Biochemist: How does a nanobody grip a surface where greasy side chains lie among glutamates, and any polar group it buries needs a replacement for water? The target is the molybdopterin synthase sulfur carrier subunit from the TACK group.

Target sequence: MMKIKVKFFALIRELAGTKEIEIECREGMKISDLLRELTNTLPDKFREYVFEGSEVSKSLIILVNGKGISEMKGLETELKDSDEIALLPPVSGG

Starting nanobody: QVQLVESGGGLVQPGRSLRLSCAASGYILELHNNAWYRQAPGKQRELVASIMKSGVLIYADSVKGRFTISRDNGKNTVYLQMNSLKPEDTAVYYCNVDNGKYWGQGTQVTVSS

Structural biologist: It has to suit both kinds of chemistry. All structures and binding effects here are computed, and would need confirming by experiment. Numbering runs sequentially along each chain, without an antibody scheme.

Biochemist: Does p.Ile58Met disrupt the binder's association with the target?

Structural biologist: No, predicted association is promoted. The starting nanobody has no reliable placement, whereas Met58, in CDR2, now rests against target Ile21, Ile23, Glu37, Leu38 and Thr41. Its flexible, unbranched chain may suit this largely nonpolar patch between strand and helix. This becomes the working design.

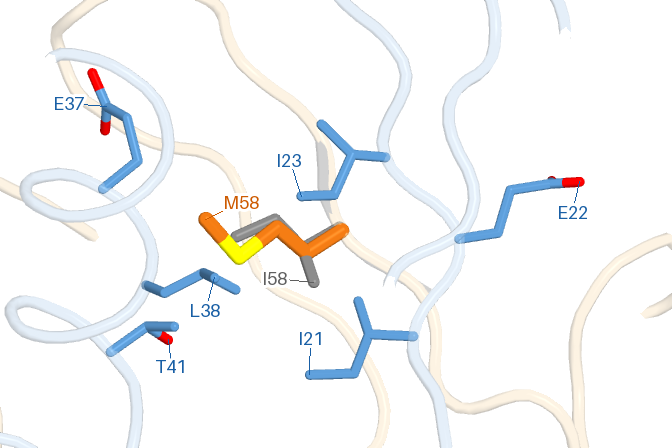
Substitution p.Ile58Met near target Ile21, Ile23, Leu38 and Thr41, with the old side chain gray, the new orange and target residues blue. Here and below, any dashes link polar atoms that lie close in one sampled model; some don't hold up in repeat predictions, and the text doesn't count them.

Biochemist: So if I introduce p.Gly100Gln, does binding go down?

Structural biologist: No, predicted binding rises sharply, and we keep it. This CDR3 glycine has no persistent contact, and glutamine only grazes target Thr41 through Asp44. However, binder Ser50 gains packing against target Thr41, and binder Asn99 a hydrogen bond to the target's Thr39 backbone, so the benefit may come from settling the loop.

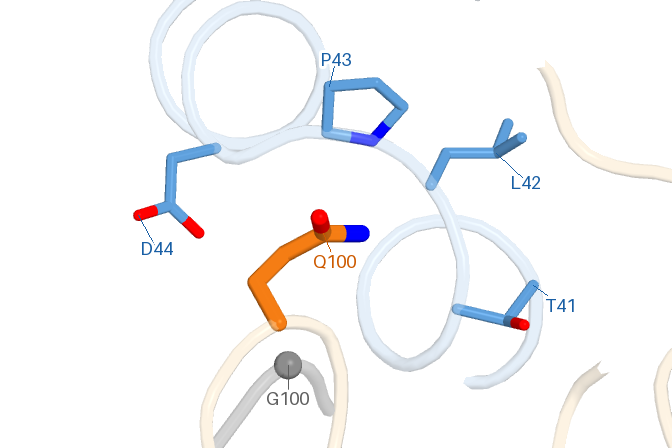
Substitution p.Gly100Gln beside target Thr41, Leu42, Pro43 and Asp44.

Biochemist: Would you expect p.Ser50Thr to loosen the hold?

Structural biologist: Yes, the modelled hold loosens greatly. Ser50, in CDR2, nestles against target Thr41 and hydrogen-bonds to it; with threonine, no convincing complex emerges. The hydroxyl survives, so the added methyl probably lacks room. Serine stays.

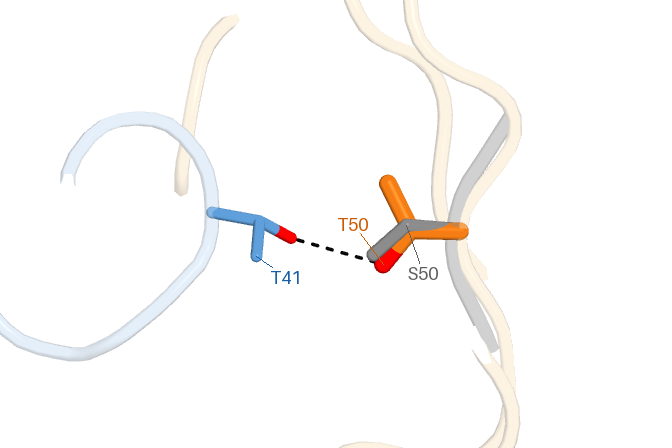
Substitution p.Ser50Thr beside target Thr41.

Biochemist: Does p.Asn99Ser disrupt association?

Structural biologist: No, it is predicted to promote it, and joins the working design. This CDR3 residue still touches target Asn40 and Thr41 and bonds to the Leu42 backbone, but loses the Thr39 bond. The contacts don't explain the gain; perhaps a smaller residue fits more easily.

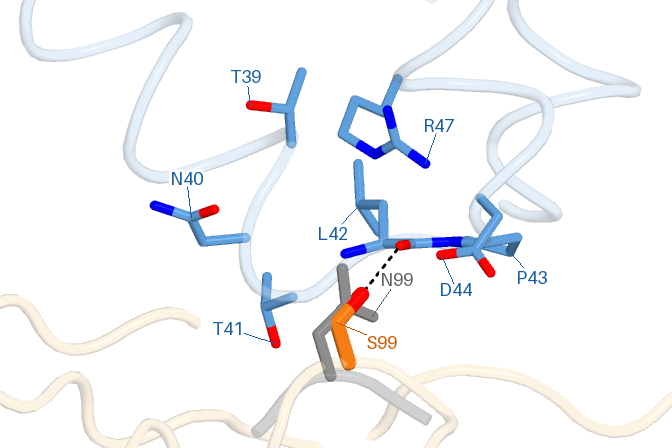
Substitution p.Asn99Ser near target Thr39, Asn40, Thr41 and Leu42.

Biochemist: If I introduce p.Tyr59Phe, does binding go down?

Structural biologist: No, computed binding holds about steady. This CDR2 position pairs backbone to backbone with target Glu22, which needs no hydroxyl. Phenylalanine adds contact with target Glu24, while binder Ser50 loses its packing against target Thr41. We retain tyrosine.

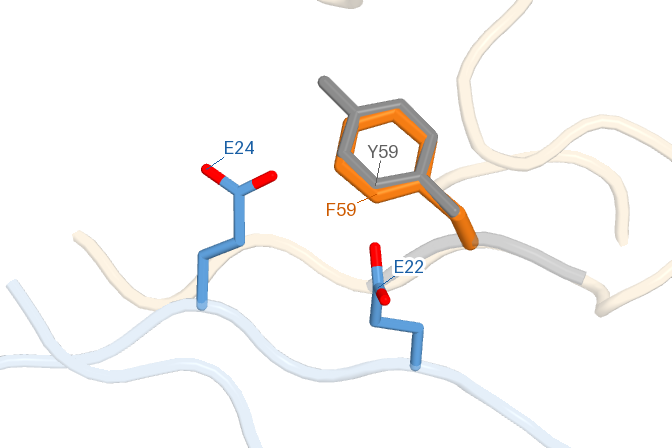
Substitution p.Tyr59Phe beside target Glu22 and Glu24.

Biochemist: Would p.Tyr59Asp loosen the hold?

Structural biologist: Yes, severely, in the prediction. Where tyrosine pairs with the target's Glu22 backbone, aspartate leaves the binder without a dependable position. Losing the ring, or bringing negative charge near target Glu22 and Glu24, could be responsible.

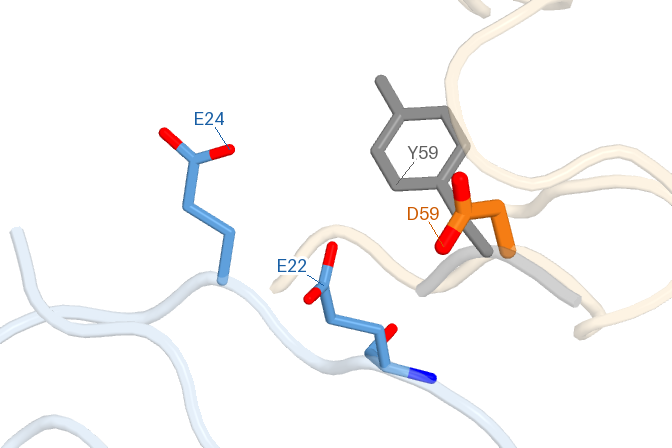
Substitution p.Tyr59Asp beside target Glu22 and Glu24.

Biochemist: Does p.Met52Thr disrupt association?

Structural biologist: Yes, predicted association weakens. Met52, in CDR2, lies across target Glu37, Asn40 and Thr41; threonine trades that for a hydrogen bond to Glu37. Binder Asn33, Leu47 and Val56 gain contacts with target Asn40, Thr41 and Cys25 respectively, while binder Ser99 leaves Asn40. Those gains apparently cannot replace methionine's reach, so it stays.

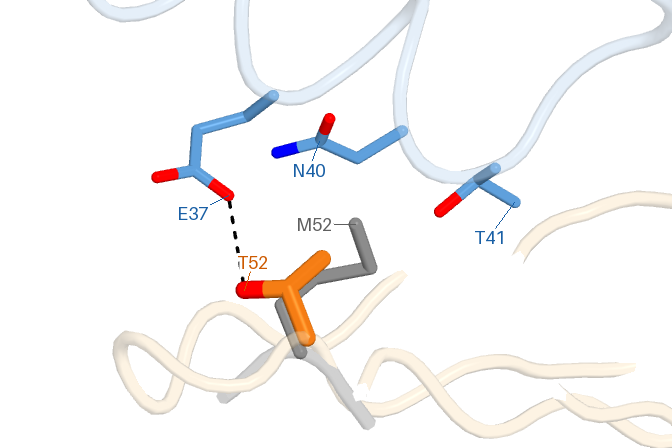
Substitution p.Met52Thr near target Glu37, Asn40 and Thr41.

Biochemist: And with p.Met52Phe, does binding go down?

Structural biologist: Yes, predicted binding drops steeply, with no trustworthy arrangement of the pair. A rigid ring probably cannot follow the target helix as methionine does.

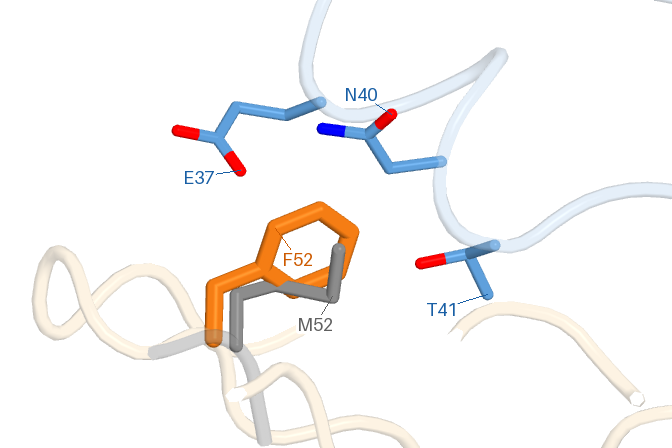
Substitution p.Met52Phe near target Glu37, Asn40 and Thr41.

Biochemist: Would you expect p.Ser50Tyr to loosen the hold?

Structural biologist: Yes, the expected hold is far looser, and the docking becomes uncertain. Tyrosine carries its hydroxyl much farther out, and its ring likely crowds the spot where serine bonds to target Thr41.

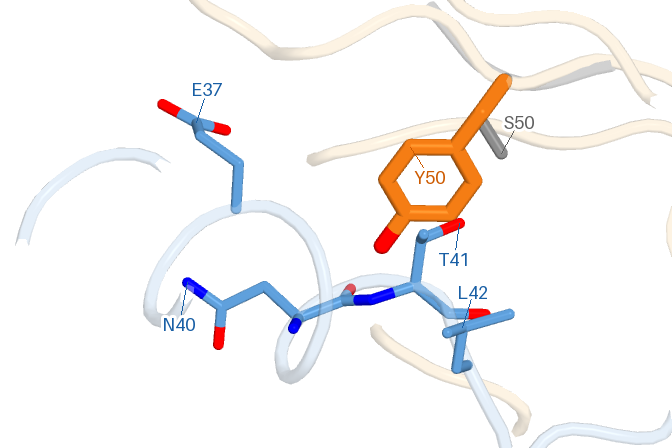
Substitution p.Ser50Tyr, overlaid on the working design's pose, near target Glu37, Asn40, Thr41 and Leu42.

Biochemist: Does p.Ser50Ile disrupt association?

Structural biologist: Yes, modelled association is badly disrupted, leaving no clear binding mode. Isoleucine cannot make serine's side-chain hydrogen bond to target Thr41 and, like threonine and tyrosine, is probably too large.

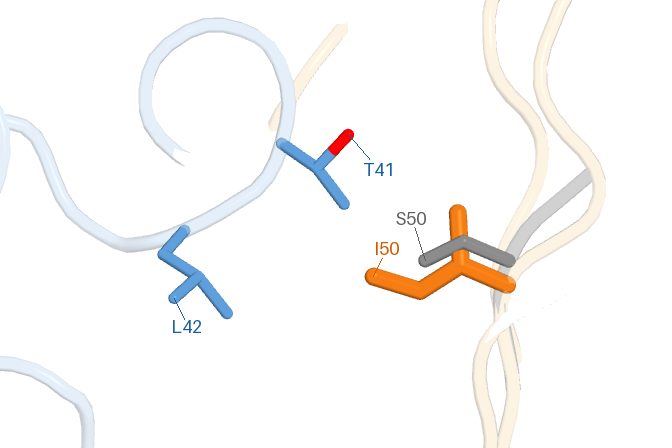
Substitution p.Ser50Ile beside target Thr41 and Leu42.

Biochemist: So if I introduce p.Gln100Val, does binding go down?

Structural biologist: Yes, it is predicted to drop. In the working design, Gln100 leans on target Pro43. Valine merely brushes target Asp44, and binder Ser99 loses contact with target Asn40. Glutamine's length seems useful, and we keep it.

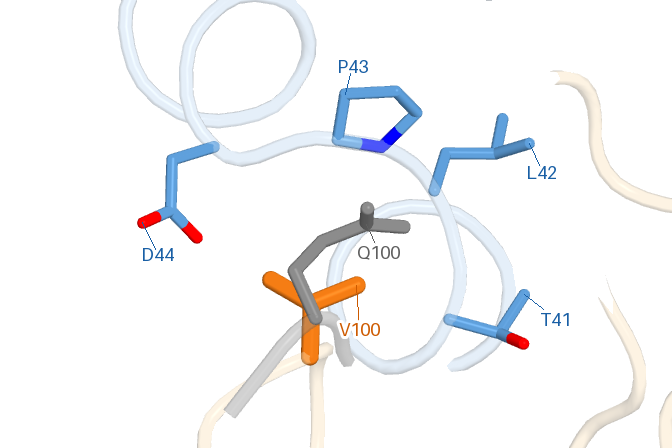
Substitution p.Gln100Val near target Pro43 and Asp44.

Biochemist: Would p.Ser54Lys loosen the hold?

Structural biologist: Yes, the computed hold loosens greatly. Ser54, in CDR2, hydrogen-bonds to target Glu37, which lysine scarcely meets despite its opposite charge. Binder Val56 gains contact with target Cys25, but binder Ser50 loses both its bond and its packing with target Thr41. The long chain may displace the loop, so serine stays.

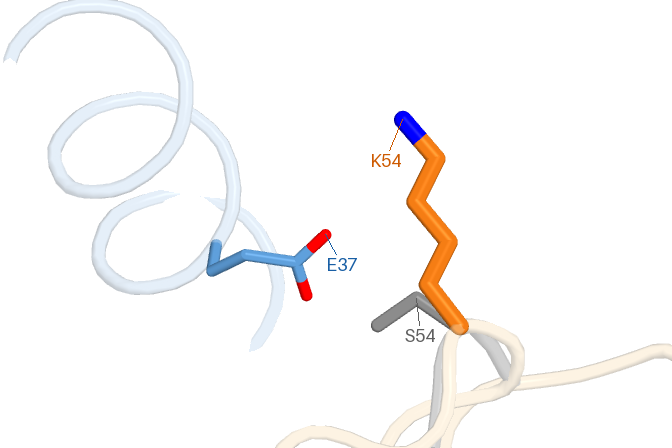
Substitution p.Ser54Lys beside target Glu37.

Biochemist: Does p.Met52Tyr disrupt association?

Structural biologist: Yes, predicted association suffers heavily. Methionine's contacts with target Glu37, Asn40 and Thr41 give way to an unresolved placement. As with phenylalanine, the ring seems the wrong shape.

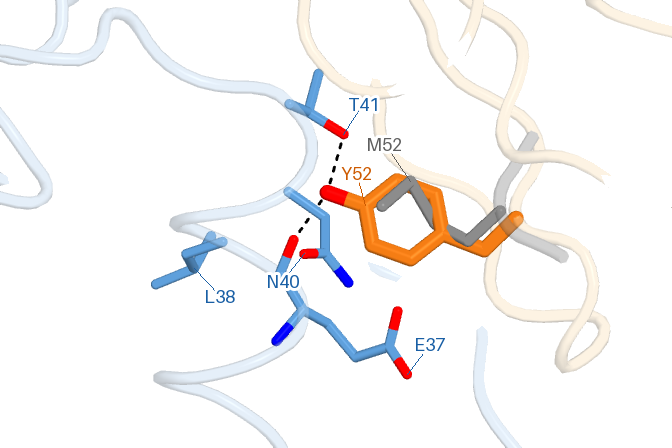
Substitution p.Met52Tyr near target Glu37, Leu38, Asn40 and Thr41.

Biochemist: If I introduce p.Met58Asn, does binding go down?

Structural biologist: Yes, modelled binding falls sharply. Met58 bridges target Ile21 on the strand and Glu37, Leu38 and Thr41 on the helix; asparagine yields no credible complex. It is probably too short and polar for that patch.

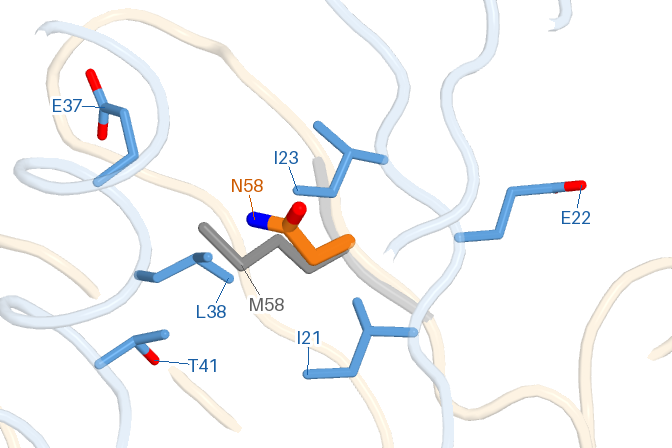
Substitution p.Met58Asn, overlaid on the working design's pose, near target Ile21, Glu37, Leu38 and Thr41.

Biochemist: Would you expect p.Ile28Thr to loosen the hold?

Structural biologist: No, it tightens the predicted hold, and enters the working design. Neither residue at this CDR1 position touches the target consistently, so the contacts offer no explanation.

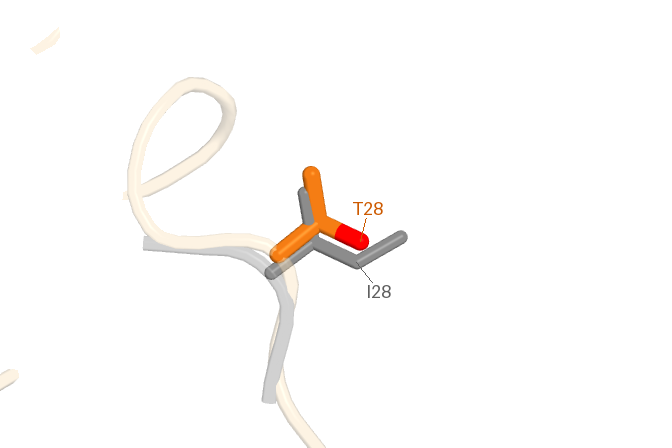
Substitution p.Ile28Thr, with no target residue close enough to draw.

Biochemist: Does p.Ser99Phe disrupt association?

Structural biologist: Yes, computed association weakens. Phenylalanine still touches target Asn40 but loses the bond to the Leu42 backbone. Binder Leu47, Ser50 and Gln100 also lose packing against target Ile21, Thr41 and Pro43 respectively, suggesting that its bulk shifts the interface. Serine stays.

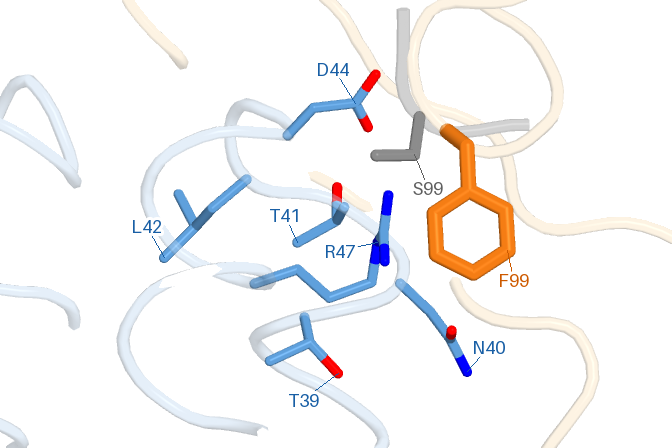
Substitution p.Ser99Phe near target Asn40, Thr41 and Leu42.

Biochemist: Which variant is best overall?

Structural biologist: The one carrying p.Ile28Thr/p.Ile58Met/p.Asn99Ser/p.Gly100Gln. It is predicted to bind far better than the start, with a confidently modelled interface.

Its sequence: QVQLVESGGGLVQPGRSLRLSCAASGYTLELHNNAWYRQAPGKQRELVASIMKSGVLMYADSVKGRFTISRDNGKNTVYLQMNSLKPEDTAVYYCNVDSQKYWGQGTQVTVSS

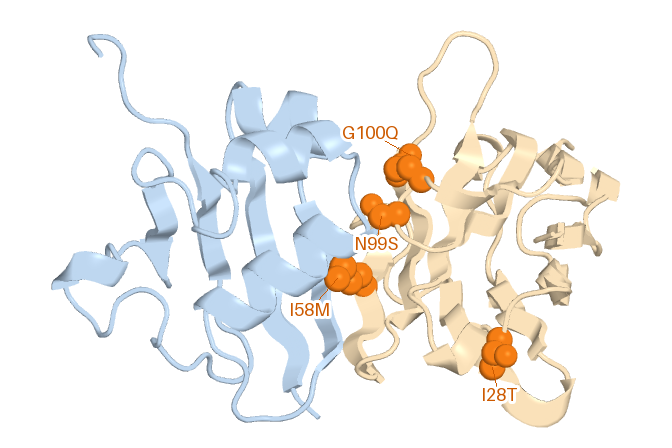
The final complex, with the target pale blue, the binder pale orange and side chains that differ from the start as orange spheres.

Biochemist: What does this target want from a binder?

Structural biologist: The predictions favor gripping its strand and helix together. Along the strand, binder Leu57, Tyr59 and Asp61 pair with the backbones of target Glu24, Glu22 and Glu20, and binder Lys64 forms a salt bridge with Glu22. Either tyrosine or phenylalanine serves at 59. Flexible methionines at binder 52 and 58 cover the helix and the nonpolar patch beside it, with binder Leu47 against target Ile21 and Leu42.

They also favor small serines at binder 50, 54 and 99, bonding to target Thr41, Glu37 and the Leu42 backbone, while binder Tyr37 bonds to the Thr41 backbone. Glutamine at binder 100 reaches target Pro43, and threonine is preferred at binder 28 for unclear reasons. On the binder, they argue against enlarging 50, rings at 52 or 99, shorter replacements at 52, 58 or 100, lysine at 54 and aspartate at 59.